# Tuning an antibody against a STAS domain-containing protein

The surface this antibody Fv covers spans two helices, an exposed stretch of strand and an adjoining loop, mixing hydrophobic patches with charged side chains. It belongs to a STAS domain-containing protein from the TACK group of archaea, possibly shown here as a single domain.

Target sequence: MSERRKVLIDVFPTGICGCGQRQSENIELFNLMREVKRDFEGKVELNIMDYGTHIDEALLRLNQILEASGKGRLIELGLGAQLFRSLIPLIAINGKIAFTTSVPSKEALYAKIREALMT

Starting antibody: VH: QVQLVQSGGGVVQPRRSLRLSCAASGFNFRVFAMHWVRQAPGKGLEWVAVIRALGKKKYYADSVKGRFTVSRDNSKNTLYLQMNSLRAEDTSVYYCARLKPFSMSPSVPGGYLDTWGQGTLVTVSS VL: QPVLTQPPSASGSPGQRVTISCSGSSSNIGSGEVNWYQQLPGTAPKLLIYSNDDRPSGVPDRFSGSKSGTSASLAISGLQSEDEAVYYCAALDSSLNYGTVFGGGTKLTVL

In silico complex, binder last:
Amino acid sequence: MSERRKVLIDVFPTGICGCGQRQSENIELFNLMREVKRDFEGKVELNIMDYGTHIDEALLRLNQILEASGKGRLIELGLGAQLFRSLIPLIAINGKIAFTTSVPSKEALYAKIREALMT
Amino acid sequence: QVQLVQSGGGVVQPRRSLRLSCAASGFNFRVFAMHWVRQAPGKGLEWVAVIRALGKKKYYADSVKGRFTVSRDNSKNTLYLQMNSLRAEDTSVYYCARLKPFSMSPSVPGGYLDTWGQGTLVTVSS
Amino acid sequence: QPVLTQPPSASGSPGQRVTISCSGSSSNIGSGEVNWYQQLPGTAPKLLIYSNDDRPSGVPDRFSGSKSGTSASLAISGLQSEDEAVYYCAALDSSLNYGTVFGGGTKLTVL
Repeated sequence: MSERRKVLIDVFPTGICGCGQRQSENIELFNLMREVKRDFEGKVELNIMDYGTHIDEALLRLNQILEASGKGRLIELGLGAQLFRSLIPLIAINGKIAFTTSVPSKEALYAKIREALMT
Repeated sequence: QVQLVQSGGGVVQPRRSLRLSCAASGFNFRVFAMHWVRQAPGKGLEWVAVIRALGKKKYYADSVKGRFTVSRDNSKNTLYLQMNSLRAEDTSVYYCARLKPFSMSPSVPGGYLDTWGQGTLVTVSS
Repeated sequence: QPVLTQPPSASGSPGQRVTISCSGSSSNIGSGEVNWYQQLPGTAPKLLIYSNDDRPSGVPDRFSGSKSGTSASLAISGLQSEDEAVYYCAALDSSLNYGTVFGGGTKLTVL
């Protein structure tokens, strides 16, 4: 039985196109993701988006998450590019938006992960 | 379950063509980049091609560039490799594989081939 | 096409620890993450280690990976007869438009 379904965590970092002040935010985000991976070993699956070589895949996944969260699609790319930049960093749990725009606290993130593990 | 099932191999004379197929099931095929990797008898693994999820961006190893074309039909969850102008050195087992993007480094692209097809033998004999 | 450098062979007795080295460049290992694949005779390769040191489900913890600079290492502790296989290191390579570069493979013999 593969009963113990892992909690899926999709992570959309800020480091797009190498722009701006994202370095400190991404360091904070990736350190938090290392802690999640360590503290929830075997219980979570991390999908960390890489815009350098995987931008198409990242945008397709983001659209799925937006639809599942009742936010519509990022179809209108002119507006979608602005919307995308305003949403990251974004963390989704089991395909639904959990945090946007800033790196969450460890306490807030862990509470949402633990909640997902109980259902 | 995630599965890649390959078909289309065989024995072919030099300068002829073959098309390989790789049918995907158990996952959302359309959001993953896909790889072709080959292995000549008794030799190591050699990357052949990658195709991005939308099917527009495609890249090839120099050894096959201009002769091989990777494509995908997202409505049929199927990846293809069209191999033209075949040479004896193209004799290999050809694998399709799913690229799962992942990196713990924010400035560097990452990814790994998490699911492989069973392999399809192509023999080019003169 | 760039390749990663591995020793062509390695060996050890049951219960011993074996390491397999992998050397690359700034366009692959030096700027990215290293993966390892195990290939048993007559089978497709299987993911063994990803993201330098992570194990997928079903891979025992006696397999471990590490990376330093442009080099990487796979360690196998508590060597068992079923570990006899060919092991490949791999990374995405910028000169290949982030296609995969593989090492030449290391054939591990369990004595």

All structures and outcomes here come from computed models of the interface, not from measurements. Antibody residues are marked HC (heavy chain) or LC (light chain) and numbered sequentially along each chain; unmarked residues are the target's. Each round is compared with the parent, the best design so far.

## Round 1: HC Arg52 to Thr

HC Arg52, in CDR-H2, grazes Thr53, His54, Asp56 and Glu57. Does changing it to Thr affect binding?

Result: It seems to: predicted binding weakens sharply, and the model cannot place the antibody reliably. Although its contacts are light, arginine may supply a useful positive charge beside the acidic pair.

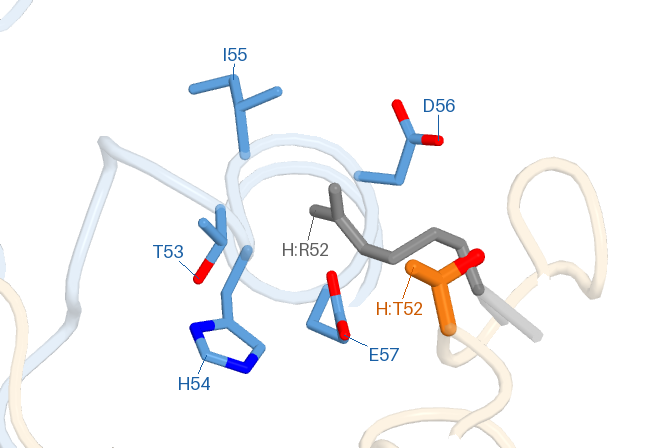
HC Arg52 to Thr near Thr53, His54, Asp56 and Glu57, with the old side chain gray, the new one orange and target residues blue. Throughout, dashed lines are the polar contacts of just the one model drawn; the text counts only contacts that most of the models share.

## Round 2: HC Arg52 to Glu

The same arginine, beside Asp56 and Glu57, now becomes Glu. Is this variant worse than the parent?

Result: Yes, it is predicted to be far worse, with no dependable binding arrangement. A carboxylate would probably repel those acidic neighbours.

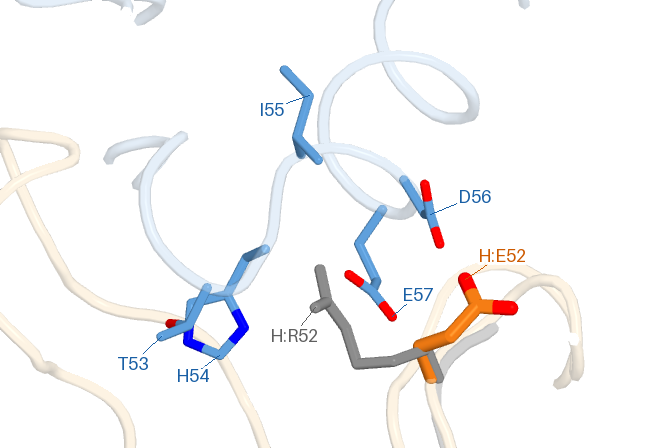
HC Arg52 to Glu, laid onto the parent's pose, near Thr53, His54, Asp56 and Glu57.

## Round 3: HC Lys100 to Gly

HC Lys100, in CDR-H3, forms a salt bridge with Glu45 and a hydrogen bond with Asn47. Does Gly improve binding?

Result: No, it makes predicted binding much worse, and the antibody's placement becomes uncertain. Glycine can make neither side-chain interaction and may also loosen the loop.

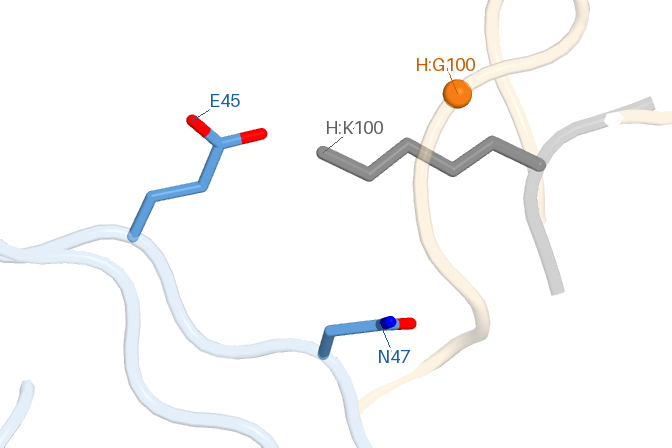
HC Lys100 to Gly, with Glu45 and Asn47.

## Round 4: LC Leu92 to Phe and LC Tyr98 to Thr

In CDR-L3, LC Leu92 brushes His54 and LC Tyr98 rests against Thr53. Is binding better after both mutations, or not?

Result: It is predicted to be far worse, and no reliable complex emerges. Crowding near His54 or losing the ring against Thr53 could be responsible.

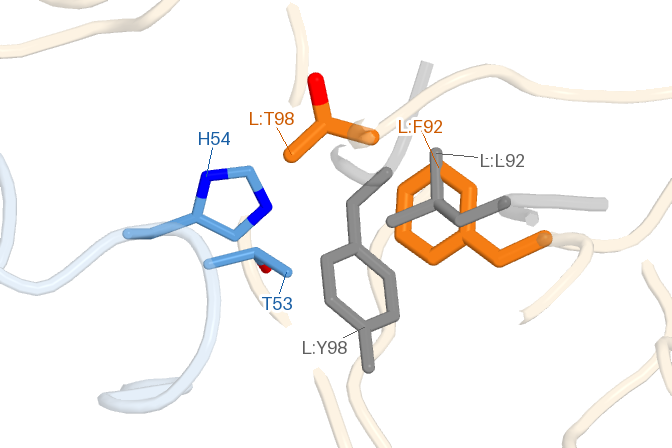
LC Leu92 to Phe and LC Tyr98 to Thr, with Thr53 and His54.

## Round 5: HC Phe102 to Glu

HC Phe102, in CDR-H3, lies against the strand residues Leu46 and Ile48. Suppose it becomes Glu: what happens to binding?

Result: It is predicted to improve, and this variant becomes the parent. The glutamate keeps contact with Ile48 and forms a salt bridge with Lys37, plausibly exploiting a charge bordering the hydrophobic patch. HC Arg98 also pairs with Glu45, and HC Lys100 hydrogen-bonds to the Leu46 backbone.

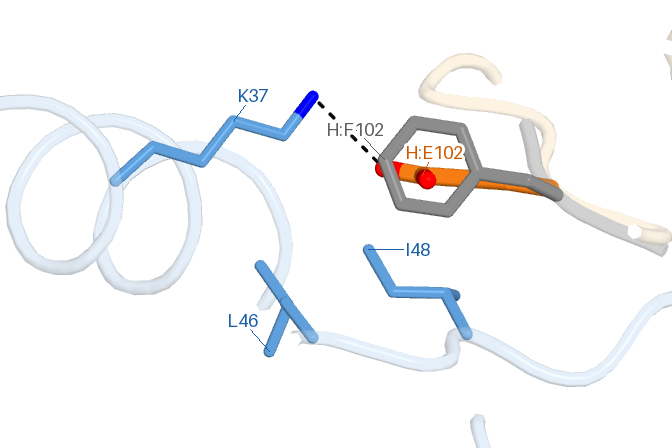
HC Phe102 to Glu, with Lys37, Leu46 and Ile48.

## Round 6: HC Leu99 to Tyr and LC Tyr50 to His

HC Leu99 sits against His54, while the framework residue LC Tyr50 hydrogen-bonds to Lys37. Do these mutations affect binding?

Result: They seem to: predicted binding weakens. HC Tyr99 still meets His54, but the shorter LC His50 hardly reaches Lys37. The HC Gly110 backbone bond to His54 and the HC Arg98 salt bridge also disappear. These polar losses may outweigh some added packing elsewhere.

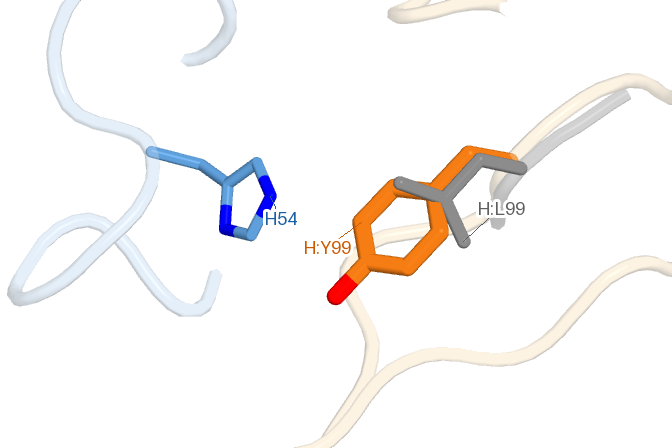
HC Leu99 to Tyr, with His54.

## Round 7: HC Lys57 to Leu and HC Met104 to Ile

HC Lys57 forms a salt bridge with Asp56. HC Met104 touches Ile48 and makes a backbone hydrogen bond to Arg34. Is the double variant worse than the parent?

Result: Yes, far worse in the prediction, which settles on no trustworthy pose. Leucine cannot pair with Asp56, and branched isoleucine may fit poorly where flexible methionine sits; either could matter.

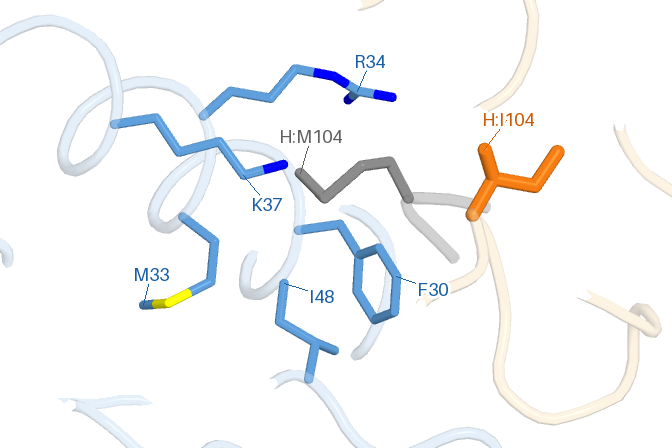
HC Met104 to Ile, with Phe30, Met33, Arg34, Lys37 and Ile48.

## Round 8: HC Ser103 to Thr

HC Ser103 makes only glancing contact with Phe30 and Ile48. Does Thr improve binding?

Result: Yes, according to the model, and the mutation is kept. HC Thr103 leans against Asp50 and forms a backbone-to-backbone hydrogen bond with Ile48. HC Pro101 gains a similar bond with Asp50 and contact with Met49, though the Round 5 gains at HC Arg98 and HC Lys100 vanish. Threonine favors an extended backbone, which may help CDR-H3 line up along the target's strand.

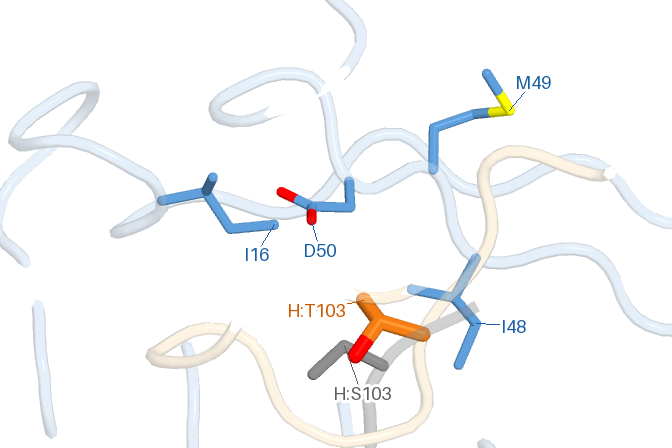
HC Ser103 to Thr, with Ile16, Ile48, Met49 and Asp50.

## Round 9: HC Pro106 to Phe and LC Arg55 to Lys

HC Pro106 rests on Phe30, and LC Arg55 skims Lys37. Is binding better after these mutations, or not?

Result: Predicted binding is far worse. HC Phe106 reaches Asn26 as well as Phe30, while LC Lys55 has no steady contact. HC Pro101 loses its hold on Met49 and Asp50. Removing proline's rigidity may disturb the loop, but the light-chain change could also contribute.

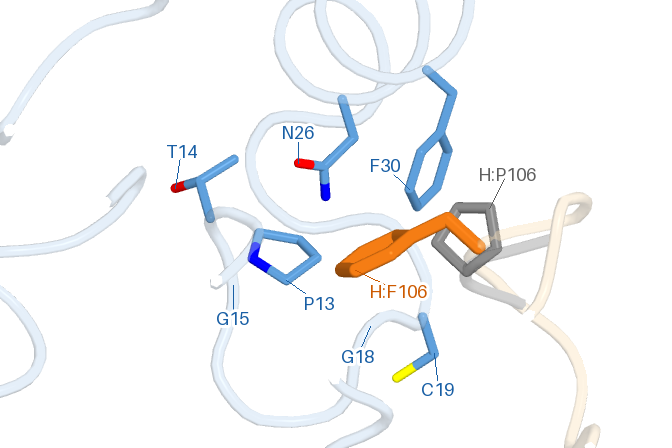
HC Pro106 to Phe, with nearby residues including Asn26 and Phe30.

## Round 10: HC Asn28 to Tyr

HC Asn28, in CDR-H1, hydrogen-bonds to Gln64. Suppose it becomes Tyr: what happens to binding?

Result: It is expected to weaken. The ring only grazes Gln64, and contacts of HC Lys57 with Asp56 and HC Pro101 with Met49 diminish. Tyrosine apparently gives up a hydrogen bond without finding compensating packing.

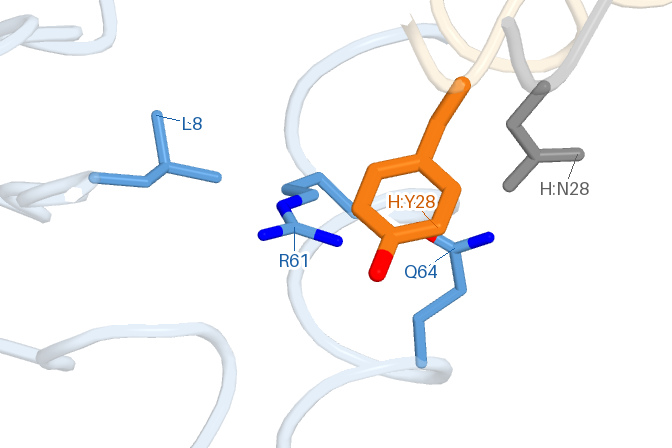
HC Asn28 to Tyr, with Leu8, Arg61 and Gln64.

## Round 11: HC Glu102 to Phe and HC Val108 to Glu

In the current parent, HC Glu102 lies along Asn47, Ile48 and Met49 and pairs with Arg61. HC Val108 just reaches Asp50. Do these mutations affect binding?

Result: They seem to: predicted binding improves, and both carry forward. HC Phe102 covers Asn47, Ile48, Met49 and Arg61, while HC Glu108 stays marginal at Asp50. HC Lys100 loses its bond to Asn47.

This reverses Round 5, but HC position 102 has different neighbours since HC Thr103 arrived, and they may suit a ring better. The paired mutations cannot be credited separately.

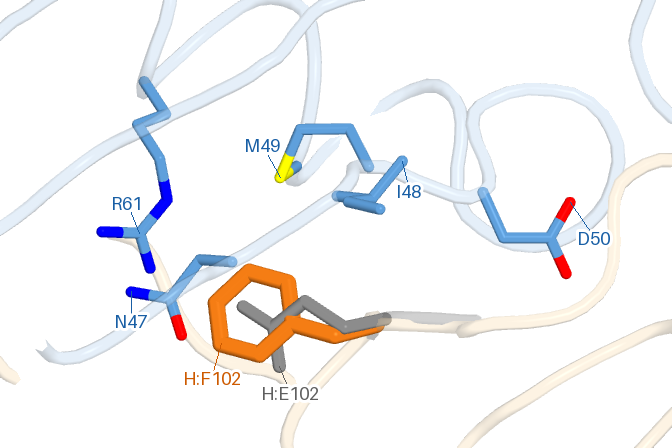
HC Glu102 to Phe, with Asn47, Ile48, Met49, Asp50 and Arg61.

## Round 12: HC Phe102 to Tyr

Tyr adds a hydroxyl to the ring lying against Asn47, Ile48, Met49 and Arg61. Is this variant worse than the parent?

Result: Yes, it is predicted to be much worse. HC Tyr102 shifts to Leu46 and Ile48, bonding with the Ile48 backbone, and HC Pro101 loses its backbone bond to Asp50. Since glutamate is tolerated here, the likelier problem is the ring's added length rather than polarity alone.

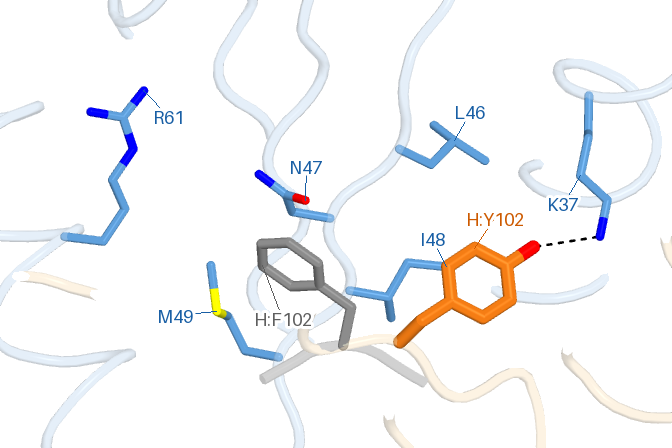
HC Phe102 to Tyr, with Lys37, Leu46, Asn47, Ile48, Met49 and Arg61.

## Round 13: HC Met104 to Glu

HC Met104 nestles against Leu46 and Ile48, its backbone bonded to Arg34. Does Glu improve binding?

Result: No, it makes modelled binding far worse. Glutamate gains a salt bridge with Lys37 but abandons the old contacts, and HC Pro101 loses Met49 and Asp50. The charge pair probably cannot replace a hydrophobic anchor.

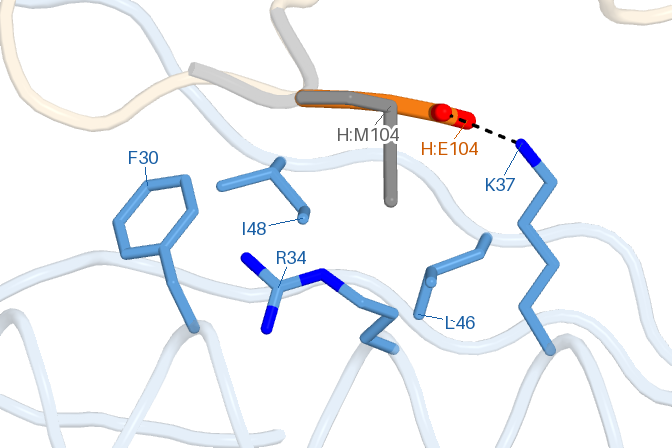
HC Met104 to Glu, with Phe30, Arg34, Lys37, Leu46 and Ile48.

## Round 14: HC Val31 to Phe and HC Pro109 to Ala

HC Val31, in CDR-H1, touches Leu60, while HC Pro109 brushes Asp50 and Thr53. Is binding better after these mutations, or not?

Result: Better, the model predicts, and both join the parent. HC Phe31 spreads across Leu60, Arg61 and Gln64, whereas HC Ala109 remains peripheral. Broader coverage of the helix may outweigh losses that include the HC Asn28 bond to Gln64, though alanine could also help by relaxing CDR-H3.

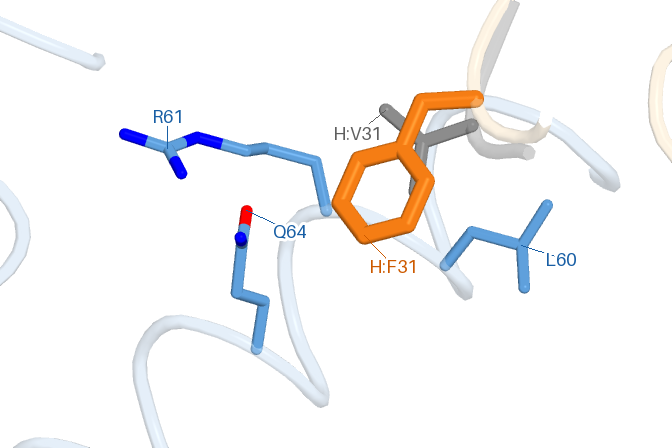
HC Val31 to Phe, with Leu60, Arg61 and Gln64.

## Round 15: HC Arg52 to Gln and HC Thr103 to Tyr

HC Arg52 now forms a salt bridge with Glu57. HC Thr103 touches Phe30 and Asp50 and bonds to the Ile48 backbone. Suppose both are replaced: what happens to binding?

Result: It is predicted to weaken greatly, leaving the binding mode unresolved. Losing the positive charge fits Rounds 1 and 2, but tyrosine may also crowd the strand.

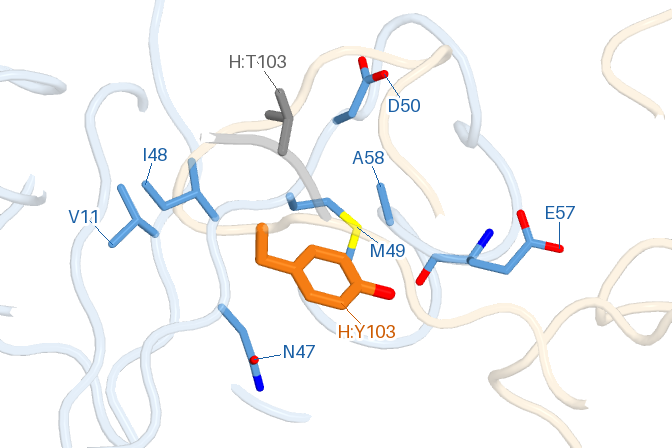
HC Thr103 to Tyr, laid onto the parent's pose, with nearby residues including Ile48, Met49 and Asp50.

## Round 16: HC Lys57 to Ile and LC Asp54 to Leu

HC Lys57 lies against Asp56 in a salt bridge, and LC Asp54 contacts Lys37. Do these mutations affect binding?

Result: They seem to: predicted binding weakens. LC Leu54 still touches Lys37, but HC Ile57 scarcely meets Asp56, and HC Met104 loses its bond to Arg34. A new salt bridge from LC Asp53 to Arg34 apparently cannot compensate. Losing the Asp56 pairing is a plausible cause, though it is not isolated.

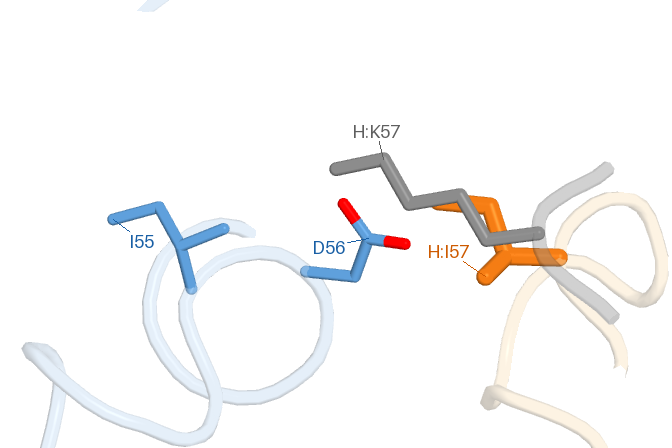
HC Lys57 to Ile, with Ile55 and Asp56.

## The best design

The Round 14 design is the overall best, with a confidently modelled interface and far better predicted binding than the start. It carries HC Phe31, HC Thr103, HC Glu108 and HC Ala109, with HC Phe102 restored.

Final antibody: VH: QVQLVQSGGGVVQPRRSLRLSCAASGFNFRFFAMHWVRQAPGKGLEWVAVIRALGKKKYYADSVKGRFTVSRDNSKNTLYLQMNSLRAEDTSVYYCARLKPFTMSPSEAGGYLDTWGQGTLVTVSS VL: QPVLTQPPSASGSPGQRVTISCSGSSSNIGSGEVNWYQQLPGTAPKLLIYSNDDRPSGVPDRFSGSKSGTSASLAISGLQSEDEAVYYCAALDSSLNYGTVFGGGTKLTVL

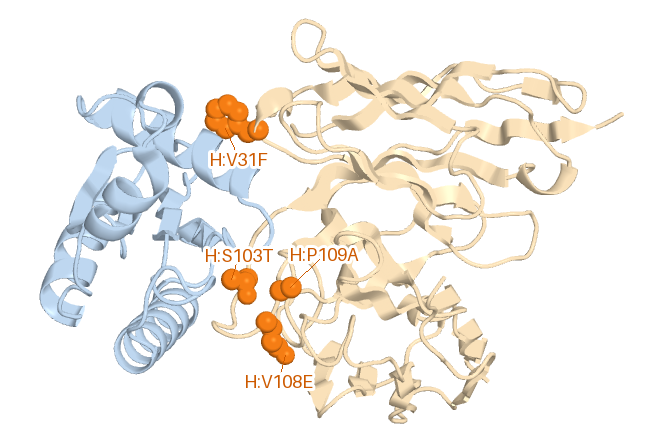
The final complex, with the target pale blue, the antibody pale orange and side chains that differ from the start as orange spheres.

## What this target wants

The predictions favor a CDR-H3 that runs along Ile48 to Asp50, held by backbone hydrogen bonds from HC Pro101 and a compact HC Thr103. In that arrangement they favor Phe at HC 102, flexible, hydrophobic Met at HC 104 against Leu46 and Ile48, and Pro at HC 106 on Phe30.

Around this core, they favor positive side chains at HC 52 and HC 57 facing Glu57 and Asp56, and keeping HC Lys100. With less certainty, because the evidence comes from paired mutations, they favor an aromatic ring at HC 31 over Leu60, Arg61 and Gln64, and tyrosines at LC 50 and LC 98 for Lys37 and Thr53.

They argue against removing those positive charges, placing Tyr at HC 28 or HC 102, and trading the hydrophobic contacts of HC Met104 for a salt bridge.